Minibinder variants against a Bacteroidota N-acetyltransferase

The target is an N-acetyltransferase from Bacteroidota.

Target sequence: MTFDTIDTPRLQLRLLTPEVFQYIYQHFTDPELMVFLGLDSEEKLAVEKEKFSKGLSTHNKSFRYFNILEKNEGKIIGWCGFHTWYMDHARAEVGYGLYDDAYKKQGIMTEALNYVIQYGFDEMQLHRIEALTATYNIASIKLLENSGFTTEGVLREHYLIDGKWEDSVVFSLLKNEIKGYELK

Starting binder sequence: ETVPEKTARLLVRLWQLARRQGELDAKAEANGGGDPADREARLANRREFLKTAKEALKHMFDNDVNDDGPWAFVHYAAPEAGLLRELSRMDF

The two are predicted to dock like this:
């Protein structure tokens, strides 16, 4: 599997791969995994290993997720990427997060998101990028507005979270609306 | 418990929860989809998945885990798009 890297002024964006299981396999034996997963044969375990090595355990089959690394020490500080990719309709949903408040309010996620958006339009051949966020998530709303997204409306009572129905704000960005960033 | 041991334990727990979601989904469908007990069990499993995913991400960040695989696993294991959106909304 070939890894793609996007270089930005302060960041390296490193495309995640599904080679996750080396960490698990170095720690647990196959018999231990069979017990933990409730599997009664090595054949069934091999099927499960294949499913997860390909990302088949998720409801959304196609992801393009990047780890965000700051360039001073190469530390992973967040993520940004696409899920819910409908290739035939050339659309996907973007998601993002920072792991420490120390990196907020410095334009770091705006920088990462804009390069990931360009990757989506150029390398994934997207026409439309979607984002959904809670109505009270002001930081996310500002990020999306600053990146050129258009607010399309509110999905009323979209999720049941801790016994409360919560709304989601829907944003979109179309390919002809982008500013364009250099990819390396 | 070492950093690699805790990382592996959390990833296996996410794996267990993702498999359990599939089992709960199948049970709910077999019961016709309208049983409140099935819905409550599925919501409880989702809450446990989010709790475990948040713990895994914080653990890996706090301990400078630089292997991409564990980070990818947390996102790829999510059993539905709603959980991916919840990970986008998380404070750390």
């Amino acid at each position: 599997m070939t890894f793609d890297t996007i270089d930005t002024p302060r960041l390296q964006l490193r495309l995640l791969t599904p080679e996750v299981f080396q960490y698990i396999y170095q720690h647990f034996t196959d018999p231990e995994l069979m017990v933990f997963l409730g599997l009664d044969s090595e054949e069934k375990l091999a099927v499960e290993k294949e499913k997860f090595s390909k990302g088949l355990s998720t409801h959304n089959k196609s992801f393009r997720y990047f780890n965000i690394l700051e360039k001073n020490e190469g530390k992973i500080i967040g993520w940004c990427g696409f899920h819910t990719w409908y290739m035939d309709h050339a659309r996907a949903e973007v998601g993002y997060g920072l792991y420490d408040d120390a990196y907020k309010k410095q334009g770091i996620m705006t920088e990462a998101l804009n390069y990931v958006i360009q990757y989506g339009f150029d390398e994934m051949q997207l026409h439309r990028i979607e984002a959904l966020t809670a109505t009270y998530n002001i930081a996310s709303i500002k990020l999306l507005e600053n990146s050129g997204f258009t607010t399309e409306g509110v999905l009323r009572e979209h999720y049941l979270i801790d016994g409360k129905w919560e709304d989601s704000v829907v944003f979109s960005l179309l390919k002809n609306e982008i500013k364009g960033y250099e990819l390396k | 418990e070492t950093v690699p041991e805790k990382t592996a334990r959390l990833l296996v727990r996410l794996w267990q929860l993702a498999r359990r979601q599939g089992e709960l989904d199948a049970k709910a469908e077999a019961n016709g989809g309208g049983d409140p007990a099935d819905r409550e069990a599925r919501l409880a499993n989702r809450r446990e998945f989010l709790k475990t995913a948040k713990e895994a991400l914080k653990h890996m960040f706090d301990n400078d885990v630089n292997d991409d695989g564990p980070w990818a696993f947390v996102h790829y294991a999510a059993p539905e798009a709603g959980l991916l959106r919840e990970l986008s909304r998380m404070d750390f």

All structures here are models, and every effect on binding is predicted from them rather than measured.

The first candidate carries His75→Phe in binder helix 3, where the histidine rests against target Tyr65 and Trp79. This variant is predicted to bind better than the starting design and becomes the parent, the best design so far, on which further mutations are made. Phe75 keeps both contacts and adds target Leu16 and Phe63. A nonpolar ring probably suits this largely aromatic patch better than a polar imidazole.

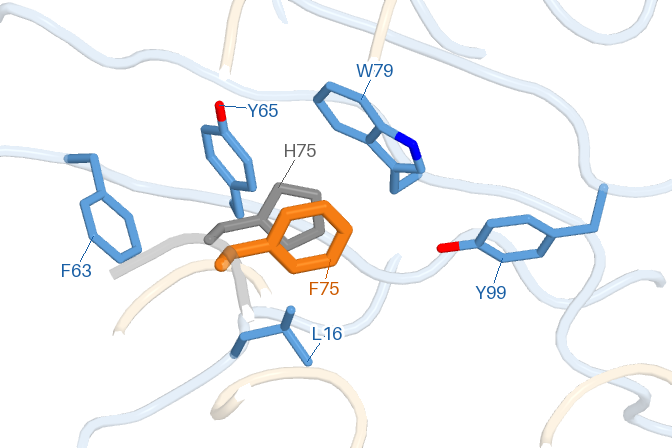
His75→Phe, with the old side chain gray, the new one orange, and target Leu16, Phe63, Tyr65 and Trp79 blue. Throughout, dashed lines are the polar contacts of just the one model drawn; a bond that most other predictions lack is treated as absent in the text.

Ala8→Arg changes a helix 1 residue that only grazes target Tyr23 and Phe28. The target is expected to be bound about as well as by the parent, which stays. Arg8 reaches target Phe28 more fully, but that contact alone seems to add little.

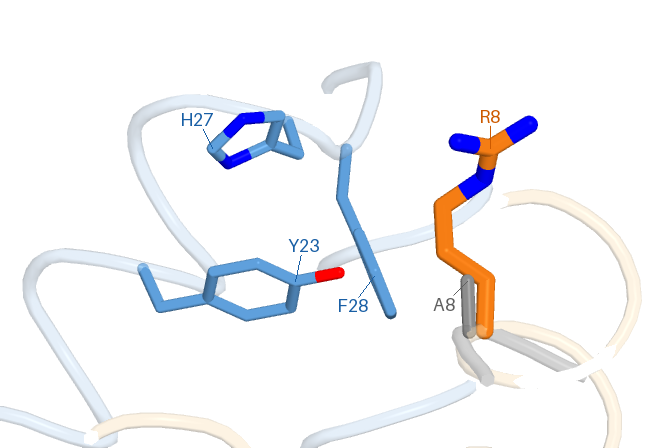
Ala8→Arg beside target Tyr23, His27 and Phe28.

Leu84→Phe + Ser88→Ile alters helix 4, where the leucine touches target Tyr65 and His83 and the serine hydrogen-bonds to the backbone of target Tyr96. The modelled complex shows impaired binding, and the pair is dropped. Phe84 adds target Phe63, while Ile88 meets target Trp79 and loses the hydrogen bond. The extra bulk may fit poorly, though the two effects cannot be separated.

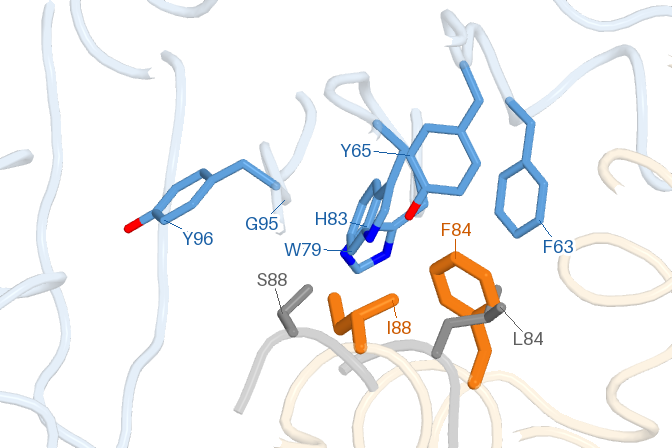
Leu84→Phe + Ser88→Ile with target Phe63, Tyr65, Trp79, His83 and Tyr96.

Ser88→Ala removes only the hydroxyl that bonds to target Tyr96. The complex is predicted to form as readily as before, and the parent keeps serine. Ala88 lies against target Trp79, which suggests that the hydrogen bond is dispensable if the side chain stays small.

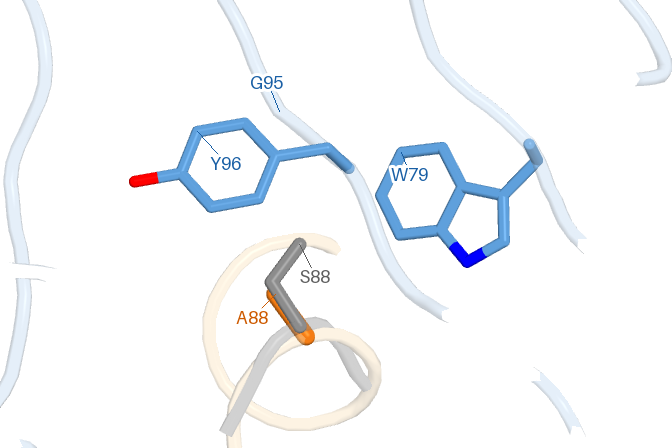
Ser88→Ala near target Trp79, Gly95 and Tyr96.

Phe61→Gln replaces a helix 2 residue that sits among target Lys75, Ile77, Tyr99, Asp100 and Tyr103, with its backbone hydrogen-bonded to that lysine. In the model, the variant seems to bind far less strongly than the parent and is set aside. Gln61 retains only target Tyr99, and binder Asn66 loses its backbone bond to target Arg14. A flexible polar chain probably cannot fill the space the ring occupies.

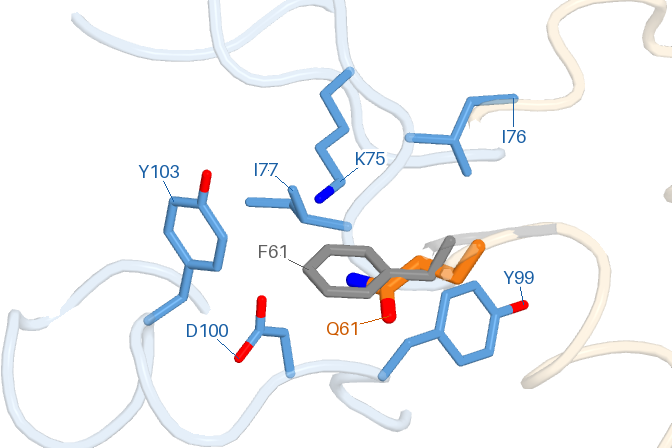
Phe61→Gln among target Lys75, Ile77, Tyr99, Asp100 and Tyr103.

Ala8→Arg + Phe73→Leu revisits the alanine near target Tyr23 and Phe28 and changes a helix 3 ring that contacts target Val20, Ile24, Phe28 and Phe36. The computed verdict is beneficial, and both mutations enter the parent. Leu73 settles against target Phe21, Tyr23 and Ile24, while Arg8 touches target Phe28 and forms a salt bridge with Glu32. Since Arg8 alone makes little difference, the gain probably depends on the leucine, either through its own fit or by allowing that salt bridge.

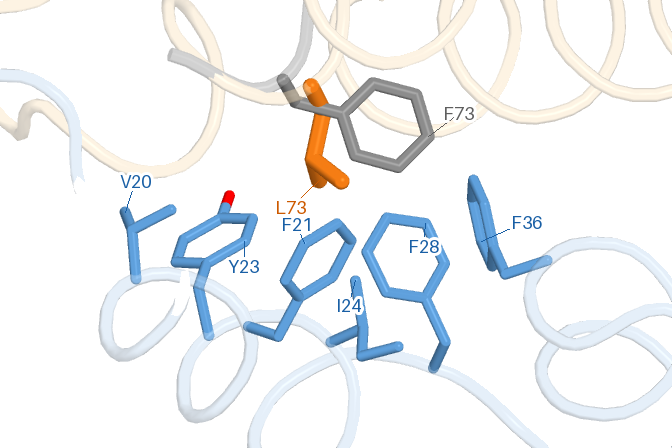
Phe73→Leu with target Val20, Phe21, Tyr23, Ile24, Phe28 and Phe36.

Phe92→Tyr adds a hydroxyl to the binder's last residue, which leans on target Tyr99. The variant is predicted to bind worse and is not kept. Tyr92 leaves that partner and only brushes target Trp79 and Leu98, and binder Ser88 loses its hydrogen bond. The hydroxyl may disfavor the original ring placement, a cost that new salt bridges elsewhere apparently do not repay.

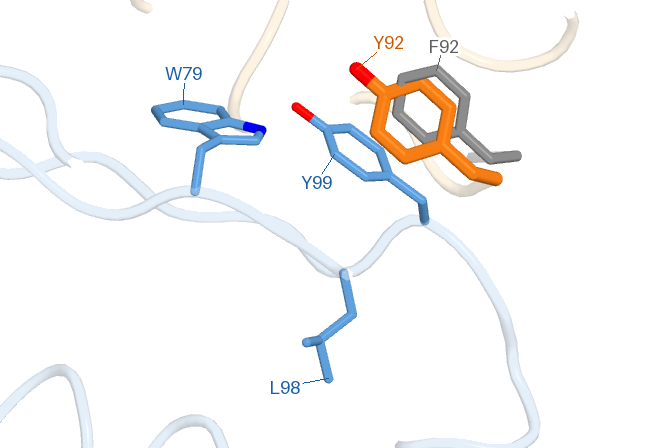
Phe92→Tyr near target Trp79, Leu98 and Tyr99.

Leu73→Arg puts a charge where the leucine meets target Phe21, Tyr23 and Ile24. The target is expected to be bound far worse than by the parent, so leucine stays. The model cannot place this variant reliably, leaving its contacts unknown. Burying a charge in a hydrophobic patch is a plausible cause.

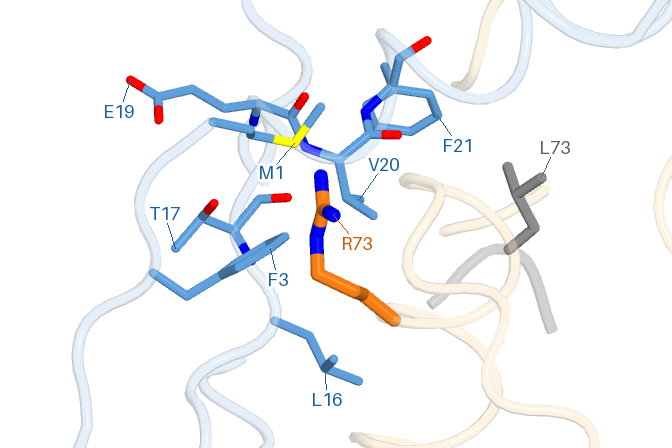
Leu73→Arg, laid onto the parent's pose, near target Leu16, Val20 and Phe21.

Phe61→Asp puts a short acid in place of the ring between target Lys75, Ile77, Tyr99, Asp100 and Tyr103. The modelled complex shows severely impaired binding, and the mutation is discarded. Like glutamine, Asp61 stays in contact only with target Tyr99, and it also lies close to the negative charge of target Asp100. Lost ring packing probably explains both results, with repulsion a possible extra cost here.

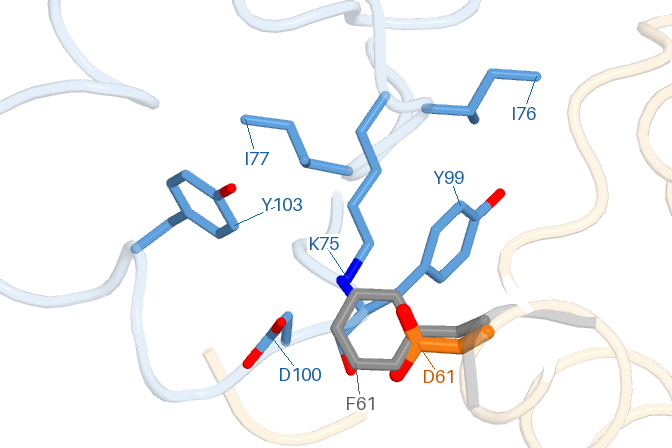
Phe61→Asp among target Lys75, Ile77, Tyr99, Asp100 and Tyr103.

Tyr76→Ile + Phe92→Ile replaces two aromatics. Tyr76, in helix 3, touches target Thr17, Val20, Phe21, Lys61 and Phe63 and makes a backbone hydrogen bond to that lysine, while Phe92 touches target Tyr99. The complex is predicted to form less readily, so the parent stands. Ile76 keeps only target Val20 and Phe63, and Ile92 just skims target Leu98. Both seem to cover less surface than the rings, and either could be responsible.

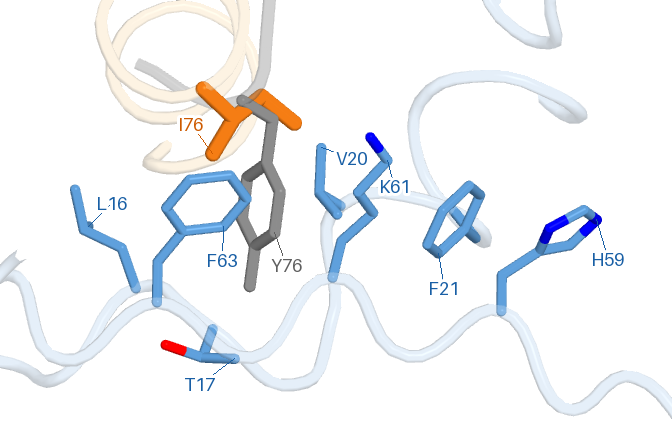
Tyr76→Ile with target Thr17, Val20, Phe21, Lys61 and Phe63.

Phe61→Tyr adds a hydroxyl to the ring that spans target Lys75, Ile77, Tyr99, Asp100 and Tyr103. In the model, the variant seems to bind about as strongly as the parent, which is retained. Tyr61 keeps all of these partners except Tyr103 and gains a hydrogen bond to target Asp100. Taken with the glutamine and aspartate results, this points to the aromatic ring as the feature that matters.

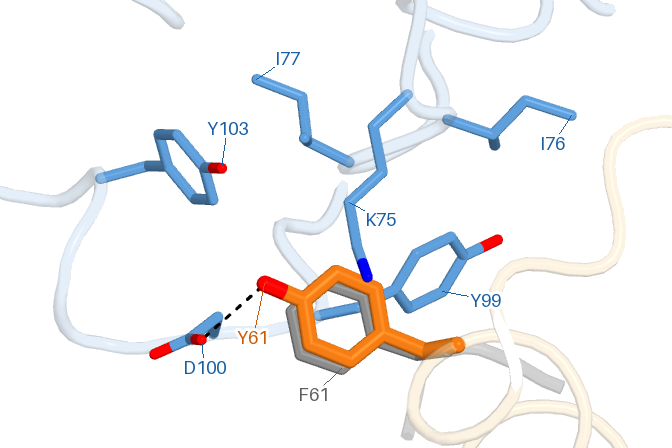
Phe61→Tyr among target Lys75, Ile77, Tyr99, Asp100 and Tyr103.

Ser88→Val changes the serine that, in this parent, touches target Trp79 and bonds to the Tyr96 backbone. The computed verdict is detrimental, and serine stays. Val88 keeps the tryptophan contact without the hydrogen bond, while binder Trp15 and Leu73 both lose target Phe21. Alanine gives up the same bond at no clear cost, so valine's branched bulk is the likelier problem, in line with the earlier isoleucine candidate.

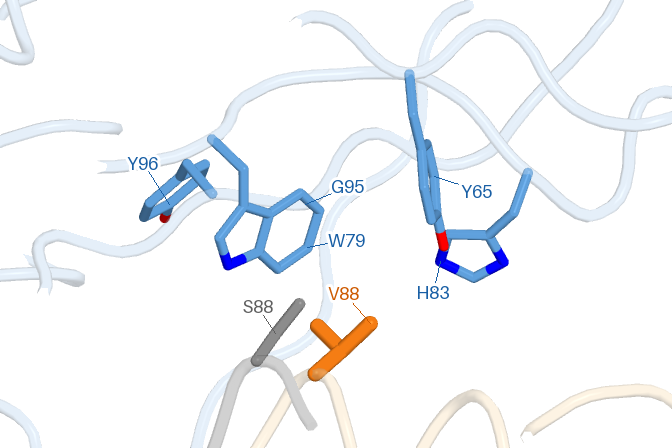
Ser88→Val near target Tyr65, Trp79, His83 and Tyr96.

Ala81→Lys + Asp91→Met changes a helix 3 alanine in faint contact with target His83 and Thr84, and a loop aspartate close to target Asp101. The variant is predicted to bind about as well as the parent, and neither mutation is kept. Lys81 reaches target Ser62, while Met91 contacts target Trp79 and Tyr99 and forms a backbone-to-backbone hydrogen bond with Leu98. Binder Phe92 loses target Tyr99, however, so the gains may be offset.

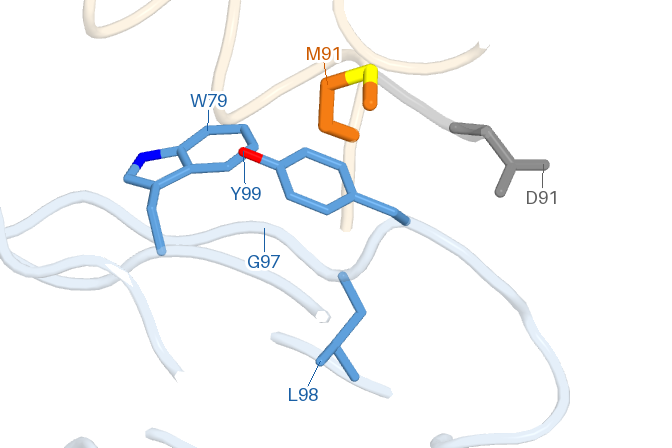
Asp91→Met, with the parent laid onto the new pose, near target Trp79, Leu98 and Tyr99.

Arg19→Met replaces a helix 1 arginine that hydrogen-bonds to the backbone of target Val35 and Phe36 and touches Gly38. The target is expected to be bound worse than by the parent, so arginine remains. Met19 still meets target Gly38 but cannot donate those hydrogen bonds, which likely explains the decline.

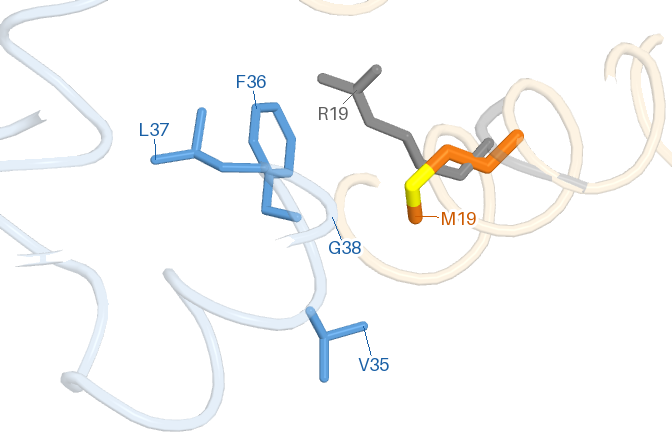
Arg19→Met beside target Val35, Phe36, Leu37 and Gly38.

Asp68→Gly + Glu86→Asp shortens two acidic residues. Asp68, in helix 3, forms a salt bridge with target Arg14, hydrogen-bonds to Asn67 and touches Leu16, while Glu86, in helix 4, lies against target Tyr159. The modelled complex shows impaired binding, and both are dropped. Gly68 makes only glancing contact, and Asp86 has no consistent partner. Losing the polar bonds of Asp68 is a plausible cost, but neither mutation is tested alone.

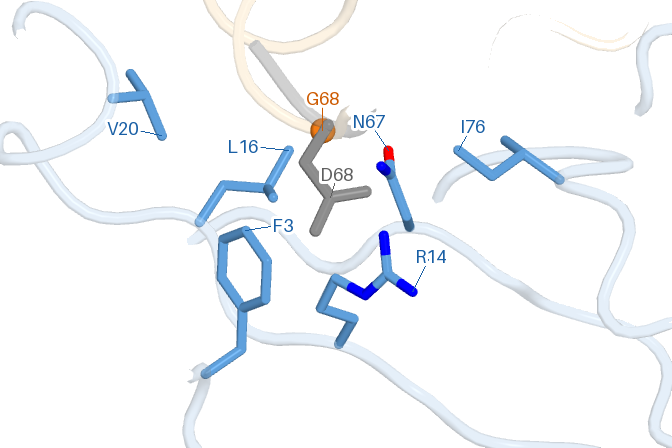
Asp68→Gly with target Phe3, Arg14, Leu16 and Asn67.

Leu87→Asp + Ser88→Arg alters neighbors in helix 4. The leucine grazes target Trp79, and the serine touches that ring and bonds to target Tyr96. The complex is predicted to form less readily, leaving the parent unchanged. Asp87 makes no lasting contact, while Arg88 reaches a different patch, including target Tyr159, Glu166 and Ser168. Binder Arg89 loses its own contacts with target Tyr159 and Ser168, so the new arginine may be displacing it, though the aspartate could also contribute.

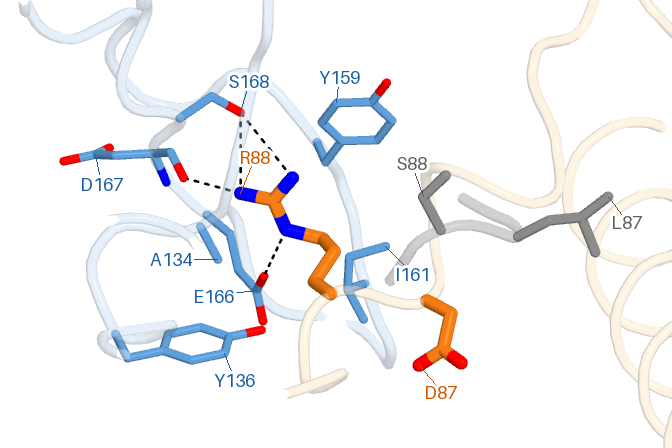
Leu87→Asp + Ser88→Arg, with the parent laid onto the new pose, near target Tyr159, Glu166 and Ser168.

Pro79→Asp changes a helix 3 residue with no regular partner on the target. In the model, the variant seems to bind more strongly than the parent and replaces it. Asp79 hydrogen-bonds to both the backbone and side chain of target Ser62 and touches Phe63. These bonds probably account for the gain, and removing a proline may also ease the helix.

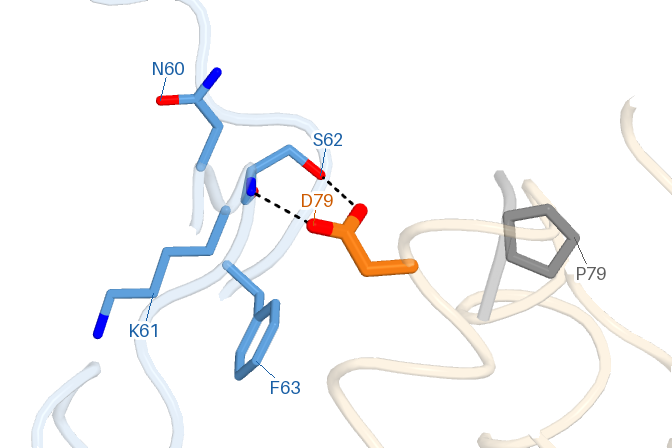
Pro79→Asp, with the earlier parent laid onto the new pose, beside target Lys61, Ser62 and Phe63.

Asp64→Asn neutralizes a binder loop residue that forms a salt bridge with target Lys75. The computed verdict is inconsequential, and aspartate is retained. Asn64 still touches the lysine, suggesting that the charge pairing contributes little.

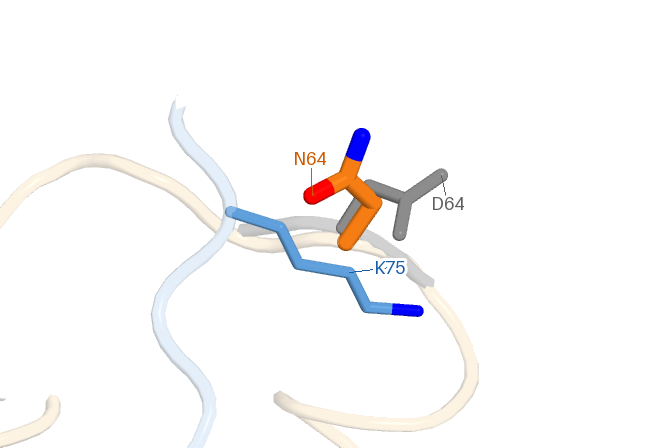
Asp64→Asn beside target Lys75.

The best design overall carries Ala8→Arg + Phe73→Leu + His75→Phe + Pro79→Asp and is predicted to bind far better than the starting design.

Final binder sequence: ETVPEKTRRLLVRLWQLARRQGELDAKAEANGGGDPADREARLANRREFLKTAKEALKHMFDNDVNDDGPWALVFYAADEAGLLRELSRMDF

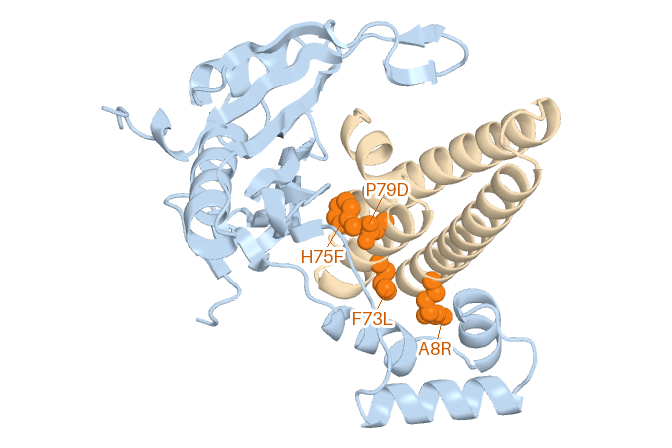
The final complex, with the target pale blue, the binder pale orange and the side chains that differ from the start as orange spheres.

Against this target, the predictions favor a binder with well-fitted hydrophobic side chains: Phe or Tyr at position 61 against target Ile77 and Tyr99, Phe at 75 against target Tyr65 and Trp79, and Leu at 73 beside target Phe21, accompanied by Arg8 near target Glu32. They also favor keeping binder Phe92 and a small residue, Ser or Ala, at 88. The preferred polar groups are binder Arg19, bonded to the backbone of target Val35 and Phe36, and binder Asp79, bonded to target Ser62. Binder Asp68 and Tyr76 look worth keeping too, though that evidence comes only from paired mutations.

The predictions disfavor replacing the binder's ring at 61 with Gln or Asp, placing Arg at 73, putting a branched side chain at 88, adding a hydroxyl at 92, or removing the hydrogen-bond donors at 19.